Interviewer: Which surface of the target does the binder cover? The target is an AP2/ERF domain-containing protein from Bacteroidota, and the binder is a nanobody.

Target: MEKKGRPATKPPTLKEGFYLEVRSKGSSTGVKIRRDTKAEMEFAVRQYEKSKTVTYLGEVKAGRWVDGKNAGKKT

Starting nanobody: QVQLVESGGGLVQPGGSLRLSCAASRSISILSKVGWYRQAPGKERESVASHIEGRSPEYADSVKGRFTISRDNAKNTVYLQMNSLKPEDTAVYYCTTRDFFESTDSWGQGTQVTVSS

In silico complex, binder last:
């Protein structure tokens, strides 16, 4: 991501990929899980949802959330 | 696949209200699209309301301003609030969903709504 007047020297804060929030039932905190591909993320969802509360956060591409709960937001 | 069970249908007089519920067997926070269709006897099935995550809900022209689609993620439930009901709203109403990872919709069994004096 590049801003006018000051060159960008760092990559986006989140690596491109697919993100899931996983939270233990009854917990107010969760962890972000990343996968390289949509198929790998689907597998992760199926596994974690057996015992955890899951929220599909979305795919990150070029510093933006392109789908999922965070769709349209900048990372 | 997600399993969907509709409820809240029934008999109601014109001008009345009903709230349809659609209970999902999986977390609805993984659904990219939720929707409601209806089919009256002898007619083609038609979309009534739909909501794609991250976008505004869309409605059939015949129900705009009267029906509202919503979700409650904590209860894994999708709703259709139906106000100012008319006899032409009489139909079987079906809940539909699509998750972020599948190319086809899941469908419920339907719930009957009858609007009559």
């Amino acid at each position: 991501m590049e801003k006018k007047g000051r060159p960008a020297t760092k990559p986006p804060t989140l690596k491109e990929g697919f993100y899931l929030e996983v939270r233990s039932k009854g917990s107010s905190t969760g962890v972000k899980i990343r996968r390289d591909t949509k198929a790998e993320m689907e597998f992760a969802v199926r596994q974690y949802e057996k015992s955890k509360t899951v929220t599909y956060l979305g795919e990150v591409k070029a510093g933006r959330w392109v789908d999922g709960k965070n769709a349209g937001k900048k990372t | 696949q997600v399993q969907l069970v509709e409820s809240g249908g029934g008999l109601v007089q014109p001008g009345g209200s009903l709230r349809l519920s659609c209970a999902a067997s999986r977390s609805i926070s993984i659904l990219s699209k939720v929707g409601w269709y209806r089919q009256a006897p002898g007619k083609e099935r038609e979309s009534v309301a739909s909501h794609i995550e991250g976008r505004s809900p869309e409605y059939a022209d015949s129900v705009k301003g009267r029906f509202t689609i919503s979700r409650d993620n904590a209860k894994n439930t999708v709703y259709l609030q139906m106000n100012s009901l008319k006899p032409e709203d009489t139909a079987v109403y079906y809940c539909t969903t699509r998750d972020f990872f599948e190319s086809t919709d899941s469908w419920g069994q339907g719930t009957q709504v009858t609007v009559s004096s």

Designer: One face of a helix, a nearby strand and a loop. In the binder's CDR1, R26 forms a salt bridge with target E49, S29 hydrogen-bonds to the V54 backbone, and I30 rests on V45. In CDR3, D99 pairs with target R46, F100 lies against Y56 and G68, and F101 spans K38, M41, E42, V45 and Y56. Numbering is sequential along each chain, not an antibody scheme. Every structure and outcome here is computed, and none is measured.

Interviewer: True or false: binder swap E58N would outperform the starting design.

Designer: False, they are predicted to tie. E58, in CDR2, has no steady target contact to lose, though the variant's placement is uncertain. The start remains the running best.

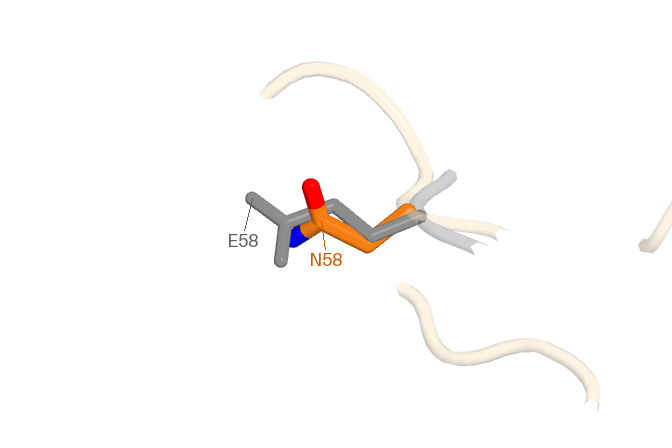
E58N, with no target residue near enough to draw; close-ups show old side chains gray, new ones orange and target residues blue. These views use one predicted model apiece and draw its polar contacts as dashes; a bond that most other predictions lack is treated as absent in the text.

Interviewer: Should S29L/F100Y/F101L keep, gain or lose binding?

Designer: It is predicted to lose binding, with no reliable placement. The swaps remove S29's hydroxyl and alter both phenylalanines covering the target's helix and strand, so no single cause stands out.

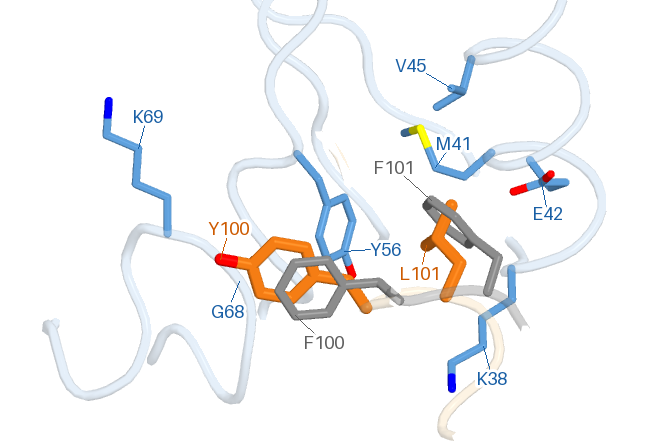
F101L and F100Y beside target K38, M41, V45 and Y56.

Interviewer: Does I30V make the association less stable?

Designer: No, predicted stability is about the same. The shorter valine still meets target V45 and also touches V54, so a small branched side chain seems sufficient. The running best stands.

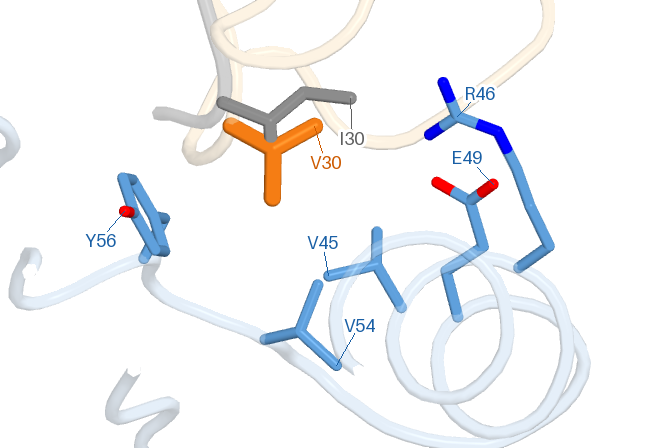
I30V beside target V45, V54 and Y56.

Interviewer: Explain what I30R/F100Y does to binding.

Designer: It impairs predicted binding and leaves the placement unresolved. Arginine brings a long, charged chain where isoleucine met the greasy target V45, plausibly a mismatch, but tyrosine's added hydroxyl could also matter.

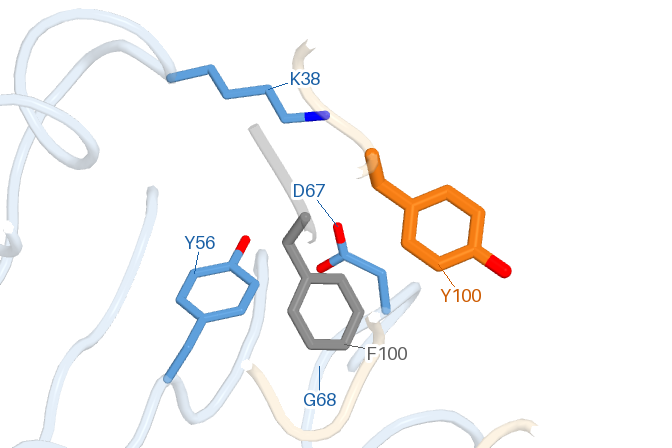
F100Y, laid onto the earlier pose, near target K38, Y56, D67 and G68.

Interviewer: True or false: R26Y/E53Q would beat the running best.

Designer: False, it is expected to underperform, and the model cannot place it confidently. Tyrosine cannot replace R26's salt bridge to target E49, while E53, in CDR2, only grazed G68 and K69. The lost charge pair is a suspect, but untested alone.

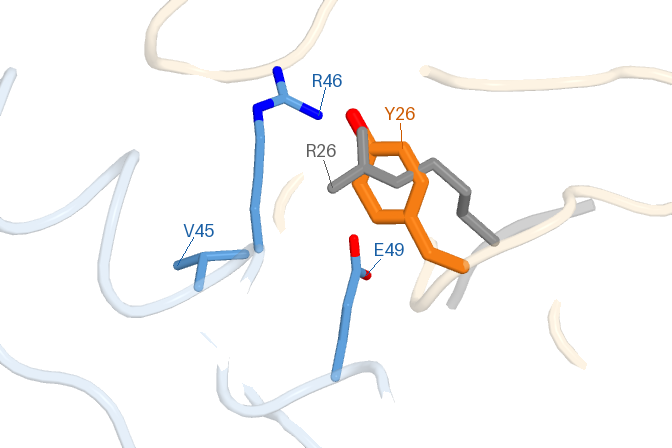
R26Y beside target V45, R46 and E49.

Interviewer: Is I30T/D99R/T104E expected to keep, gain or lose binding?

Designer: To gain, and it becomes the running best. T30 touches target V45 and Y56. R99 trades aspartate's salt bridge with R46 for one with E49, despite sitting near R46's like charge. E104 makes no steady contact. Meanwhile, S29 shifts its hydrogen bond from V54 to Y56, backbone to backbone, E53 settles against the loop, and F100 loses its K38 hydrogen bond and G68 contact. The credit cannot be divided.

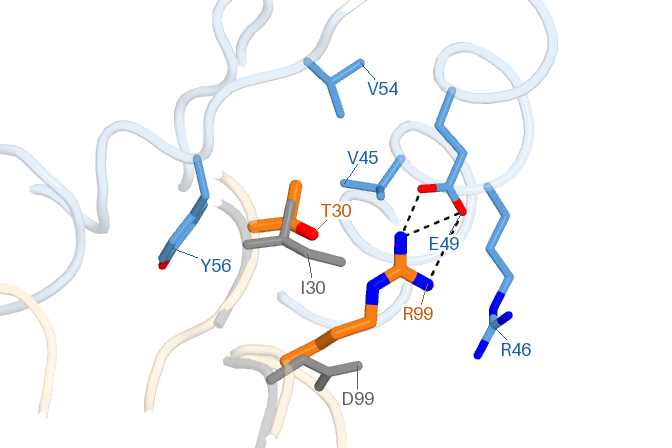
I30T and D99R beside target V45, R46, E49 and Y56.

Interviewer: Does E53V destabilize the association?

Designer: No, the modelled association becomes more stable, and V53 is carried forward. Both side chains lie against target G68 and K69, so the contacts don't explain the gain.

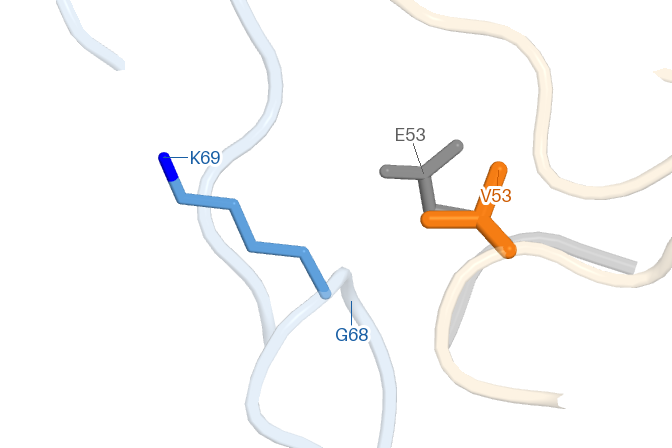
E53V beside target G68 and K69.

Interviewer: What does G54Y/F100Y do to binding?

Designer: It greatly impairs predicted binding, with no dependable pose. Binder G54 skims target G68 and K69, where a large ring may not fit. F100Y has now appeared in three weaker designs, though never alone.

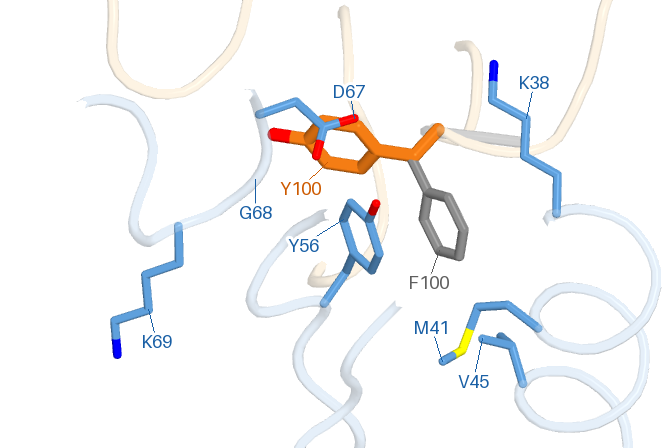
F100Y beside target K38, M41, V45 and Y56.

Interviewer: True or false: F100I would outperform the running best.

Designer: False, it is predicted to underperform. Phenylalanine reaches target K38, M41, V45 and Y56, while isoleucine keeps only V45 and Y56. Binder F101 picks up M41 and Y56 but leaves V45. Being hydrophobic seems insufficient here without the ring's reach.

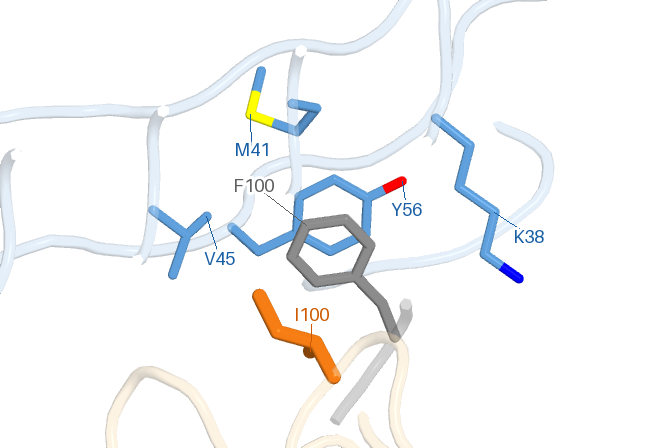
F100I beside target K38, M41, V45 and Y56.

Interviewer: Would T30F/F100W keep, gain or lose binding?

Designer: A large loss is predicted, and the binder shifts. F30 adds target L20 and V45 to threonine's V54 and Y56 contacts, but W100 leaves the helix for Y56 and G68. S29's backbone bond to Y56 gives way to a bond with V54. The added bulk may displace the binder.

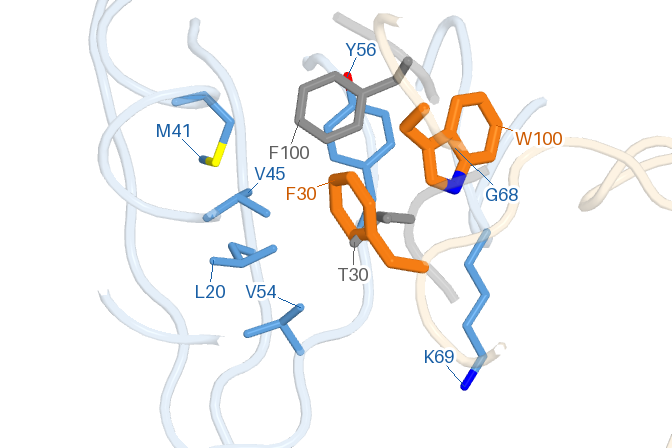
F100W and T30F among target L20, M41, V45, V54, Y56 and G68.

Interviewer: Does L31S make the association less stable?

Designer: No, it is computed to be more stable and becomes the running best. Neither side chain at this CDR1 position steadily touches the target, but nearby S29 regains its hydrogen bond to the V54 backbone. The benefit may come indirectly, through loop shape.

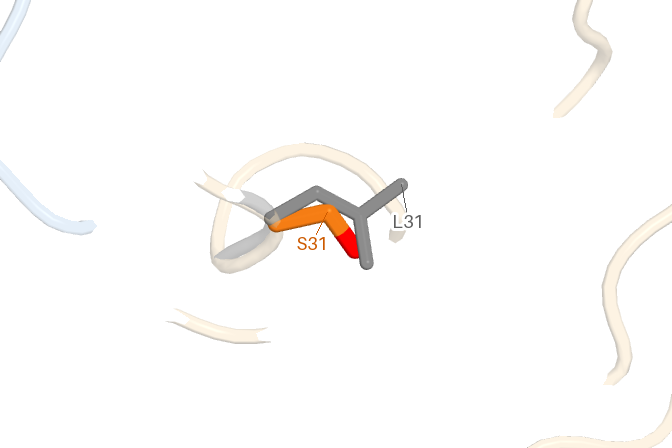
L31S, with no target residue near enough to draw.

Interviewer: Explain the effect of D105P on binding.

Designer: It severely impairs predicted binding, and no trustworthy pose emerges. D105 has no steady target contact, but proline restricts the backbone and removes an amide hydrogen, which might distort CDR3.

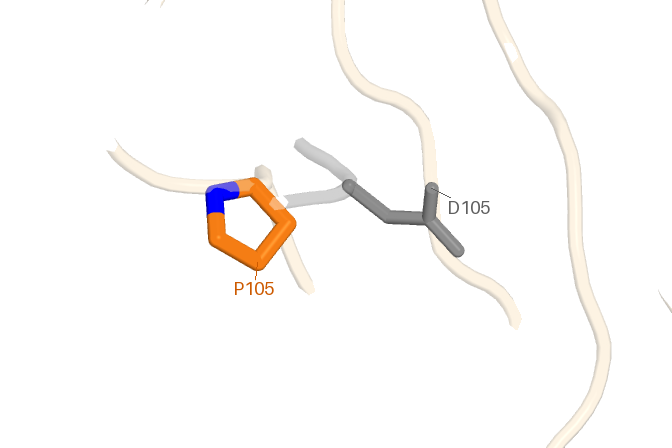
D105P, with no target residue near enough to draw.

Interviewer: True or false: V53S/E58N/R99D would beat the running best.

Designer: False, it is predicted to fall far short, with uncertain placement. Serine offers the target's loop less surface than valine, and aspartate replaces the partner of target E49 with a like charge. That could repel, although the starting design accommodated D99, and these swaps aren't separated.

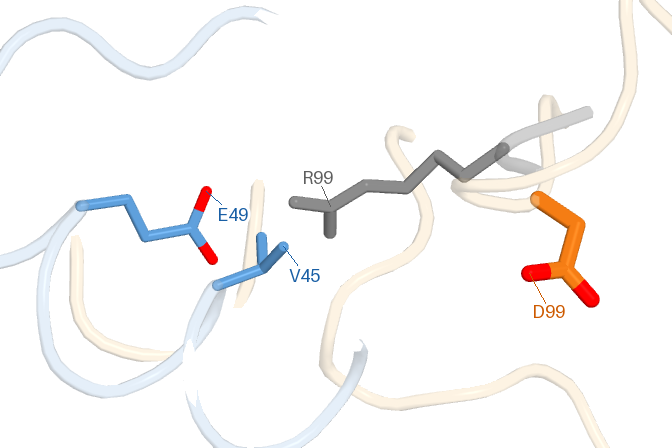
R99D beside target V45 and E49.

Interviewer: Is T30L/R99Y likely to keep, gain or lose binding?

Designer: To lose a great deal, by prediction. L30 keeps target V45 and V54 but drops Y56. Y99 gives up the E49 salt bridge and finds no steady contact, while F101 comes away from K38 and V45. Either swap could be loosening the hold on the helix.

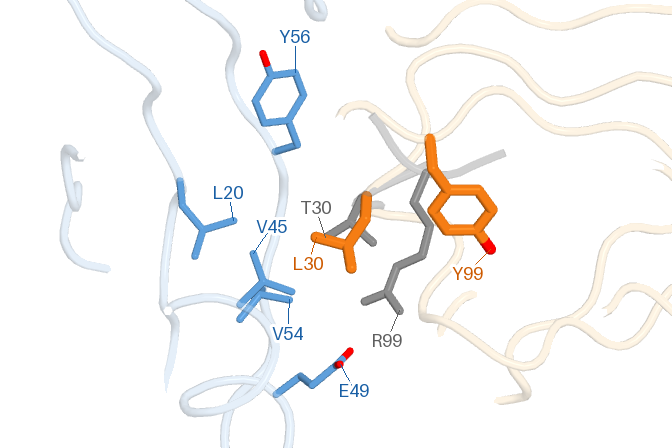
T30L and R99Y near target V45, E49, V54 and Y56.

Interviewer: Does I28V/S32I destabilize the complex?

Designer: No, predicted stability rises, giving a new running best. Position 28 makes no steady contact either way, but I32 reaches target Y56 and D67, which serine did not. Binder S27 also gains backbone and side-chain hydrogen bonds to E49. The new packing is a plausible contributor, though both swaps arrive together.

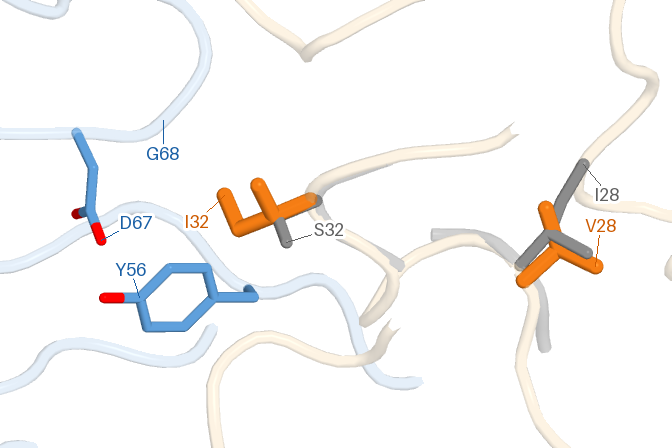
S32I and I28V, with target Y56, D67 and G68.

Interviewer: What does V53E do to binding?

Designer: It leaves predicted binding about unchanged, so V53 stays. Glutamate lies against target G68 and K69 just as valine does. Valine's earlier advantage apparently depends on the surrounding sequence.

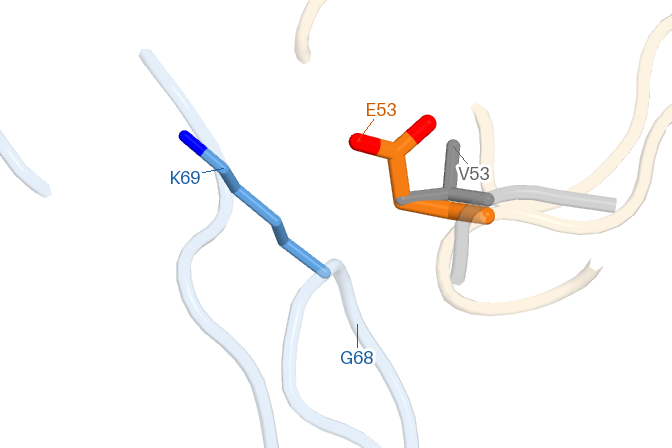
V53E beside target G68 and K69.

Interviewer: True or false: S27V/T30R/V53P would outperform the running best.

Designer: False, it is expected to do far worse, and the model finds no convincing placement. Valine lacks S27's hydroxyl for bonding to target E49, arginine brings charge and bulk toward V45 and Y56, and proline constrains CDR2. Any of them could contribute.

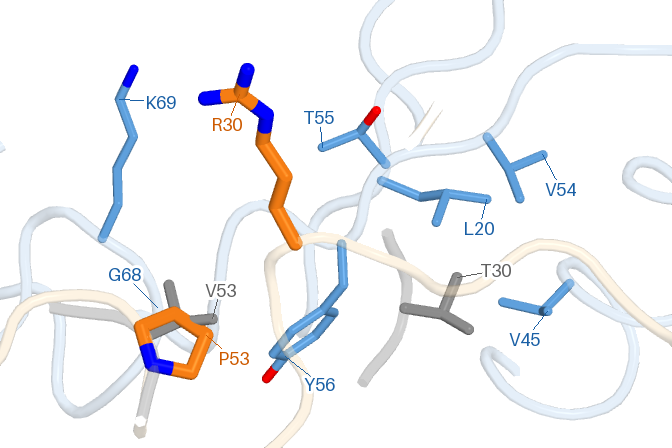
T30R and V53P, laid onto the earlier pose, near target V45, Y56, G68 and K69.

Interviewer: Should F100G keep, gain or lose binding?

Designer: It is predicted to lose binding. Glycine merely brushes target K38, Y56 and D67, and R99's salt bridge to E49 disappears. Binder R26 pairs with E49 and F101 picks up M41 and Y56, but these apparently cannot make up for the missing ring.

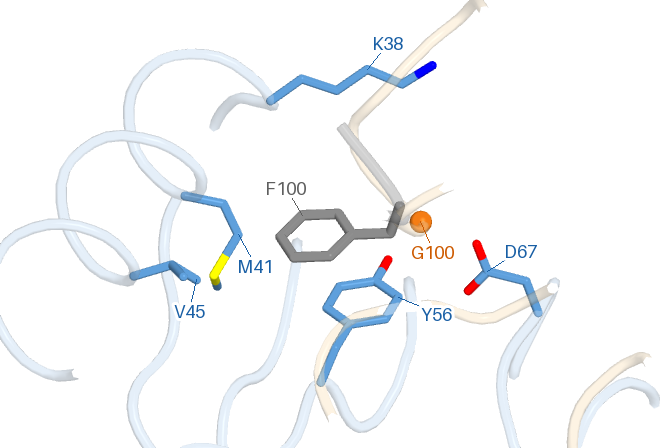
F100G near target K38, M41, V45, Y56 and D67.

Interviewer: Which design is best overall?

Designer: The one carrying I28V/I30T/L31S/S32I/E53V/D99R/T104E. Its predicted binding is far better than the start's, and its interface is modelled with confidence.

Final nanobody: QVQLVESGGGLVQPGGSLRLSCAASRSVSTSIKVGWYRQAPGKERESVASHIVGRSPEYADSVKGRFTISRDNAKNTVYLQMNSLKPEDTAVYYCTTRRFFESEDSWGQGTQVTVSS

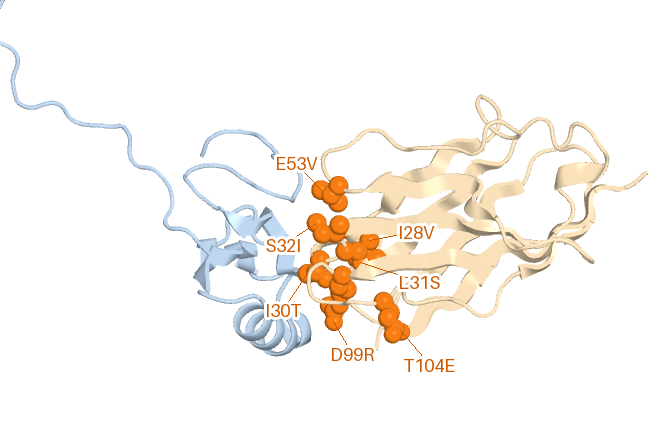
The final complex, target pale blue and binder pale orange, with side chains that differ from the start as orange spheres.

Interviewer: What does this target want from a binder?

Designer: The predictions favor phenylalanines at binder 100 and 101, together covering target K38, M41, E42, V45 and Y56. Position 100 has the clearest evidence, since isoleucine and glycine each do worse alone. They also favor a small branched residue at 30 against V45 and Y56, isoleucine at 32 against Y56 and D67, and serine at 31 away from the contact surface.

The polar anchors are S29, bonding to the target's strand, and S27 and R99, both engaging E49. Against G68 and K69, position 53 takes valine or, in the best design, glutamate.

The predictions argue against proline at 105 and against shrinking F100. Tyrosine or tryptophan at 100, bulky residues at 30 or 54, and removing R99 also look unfavorable, though that evidence comes only from combined swaps.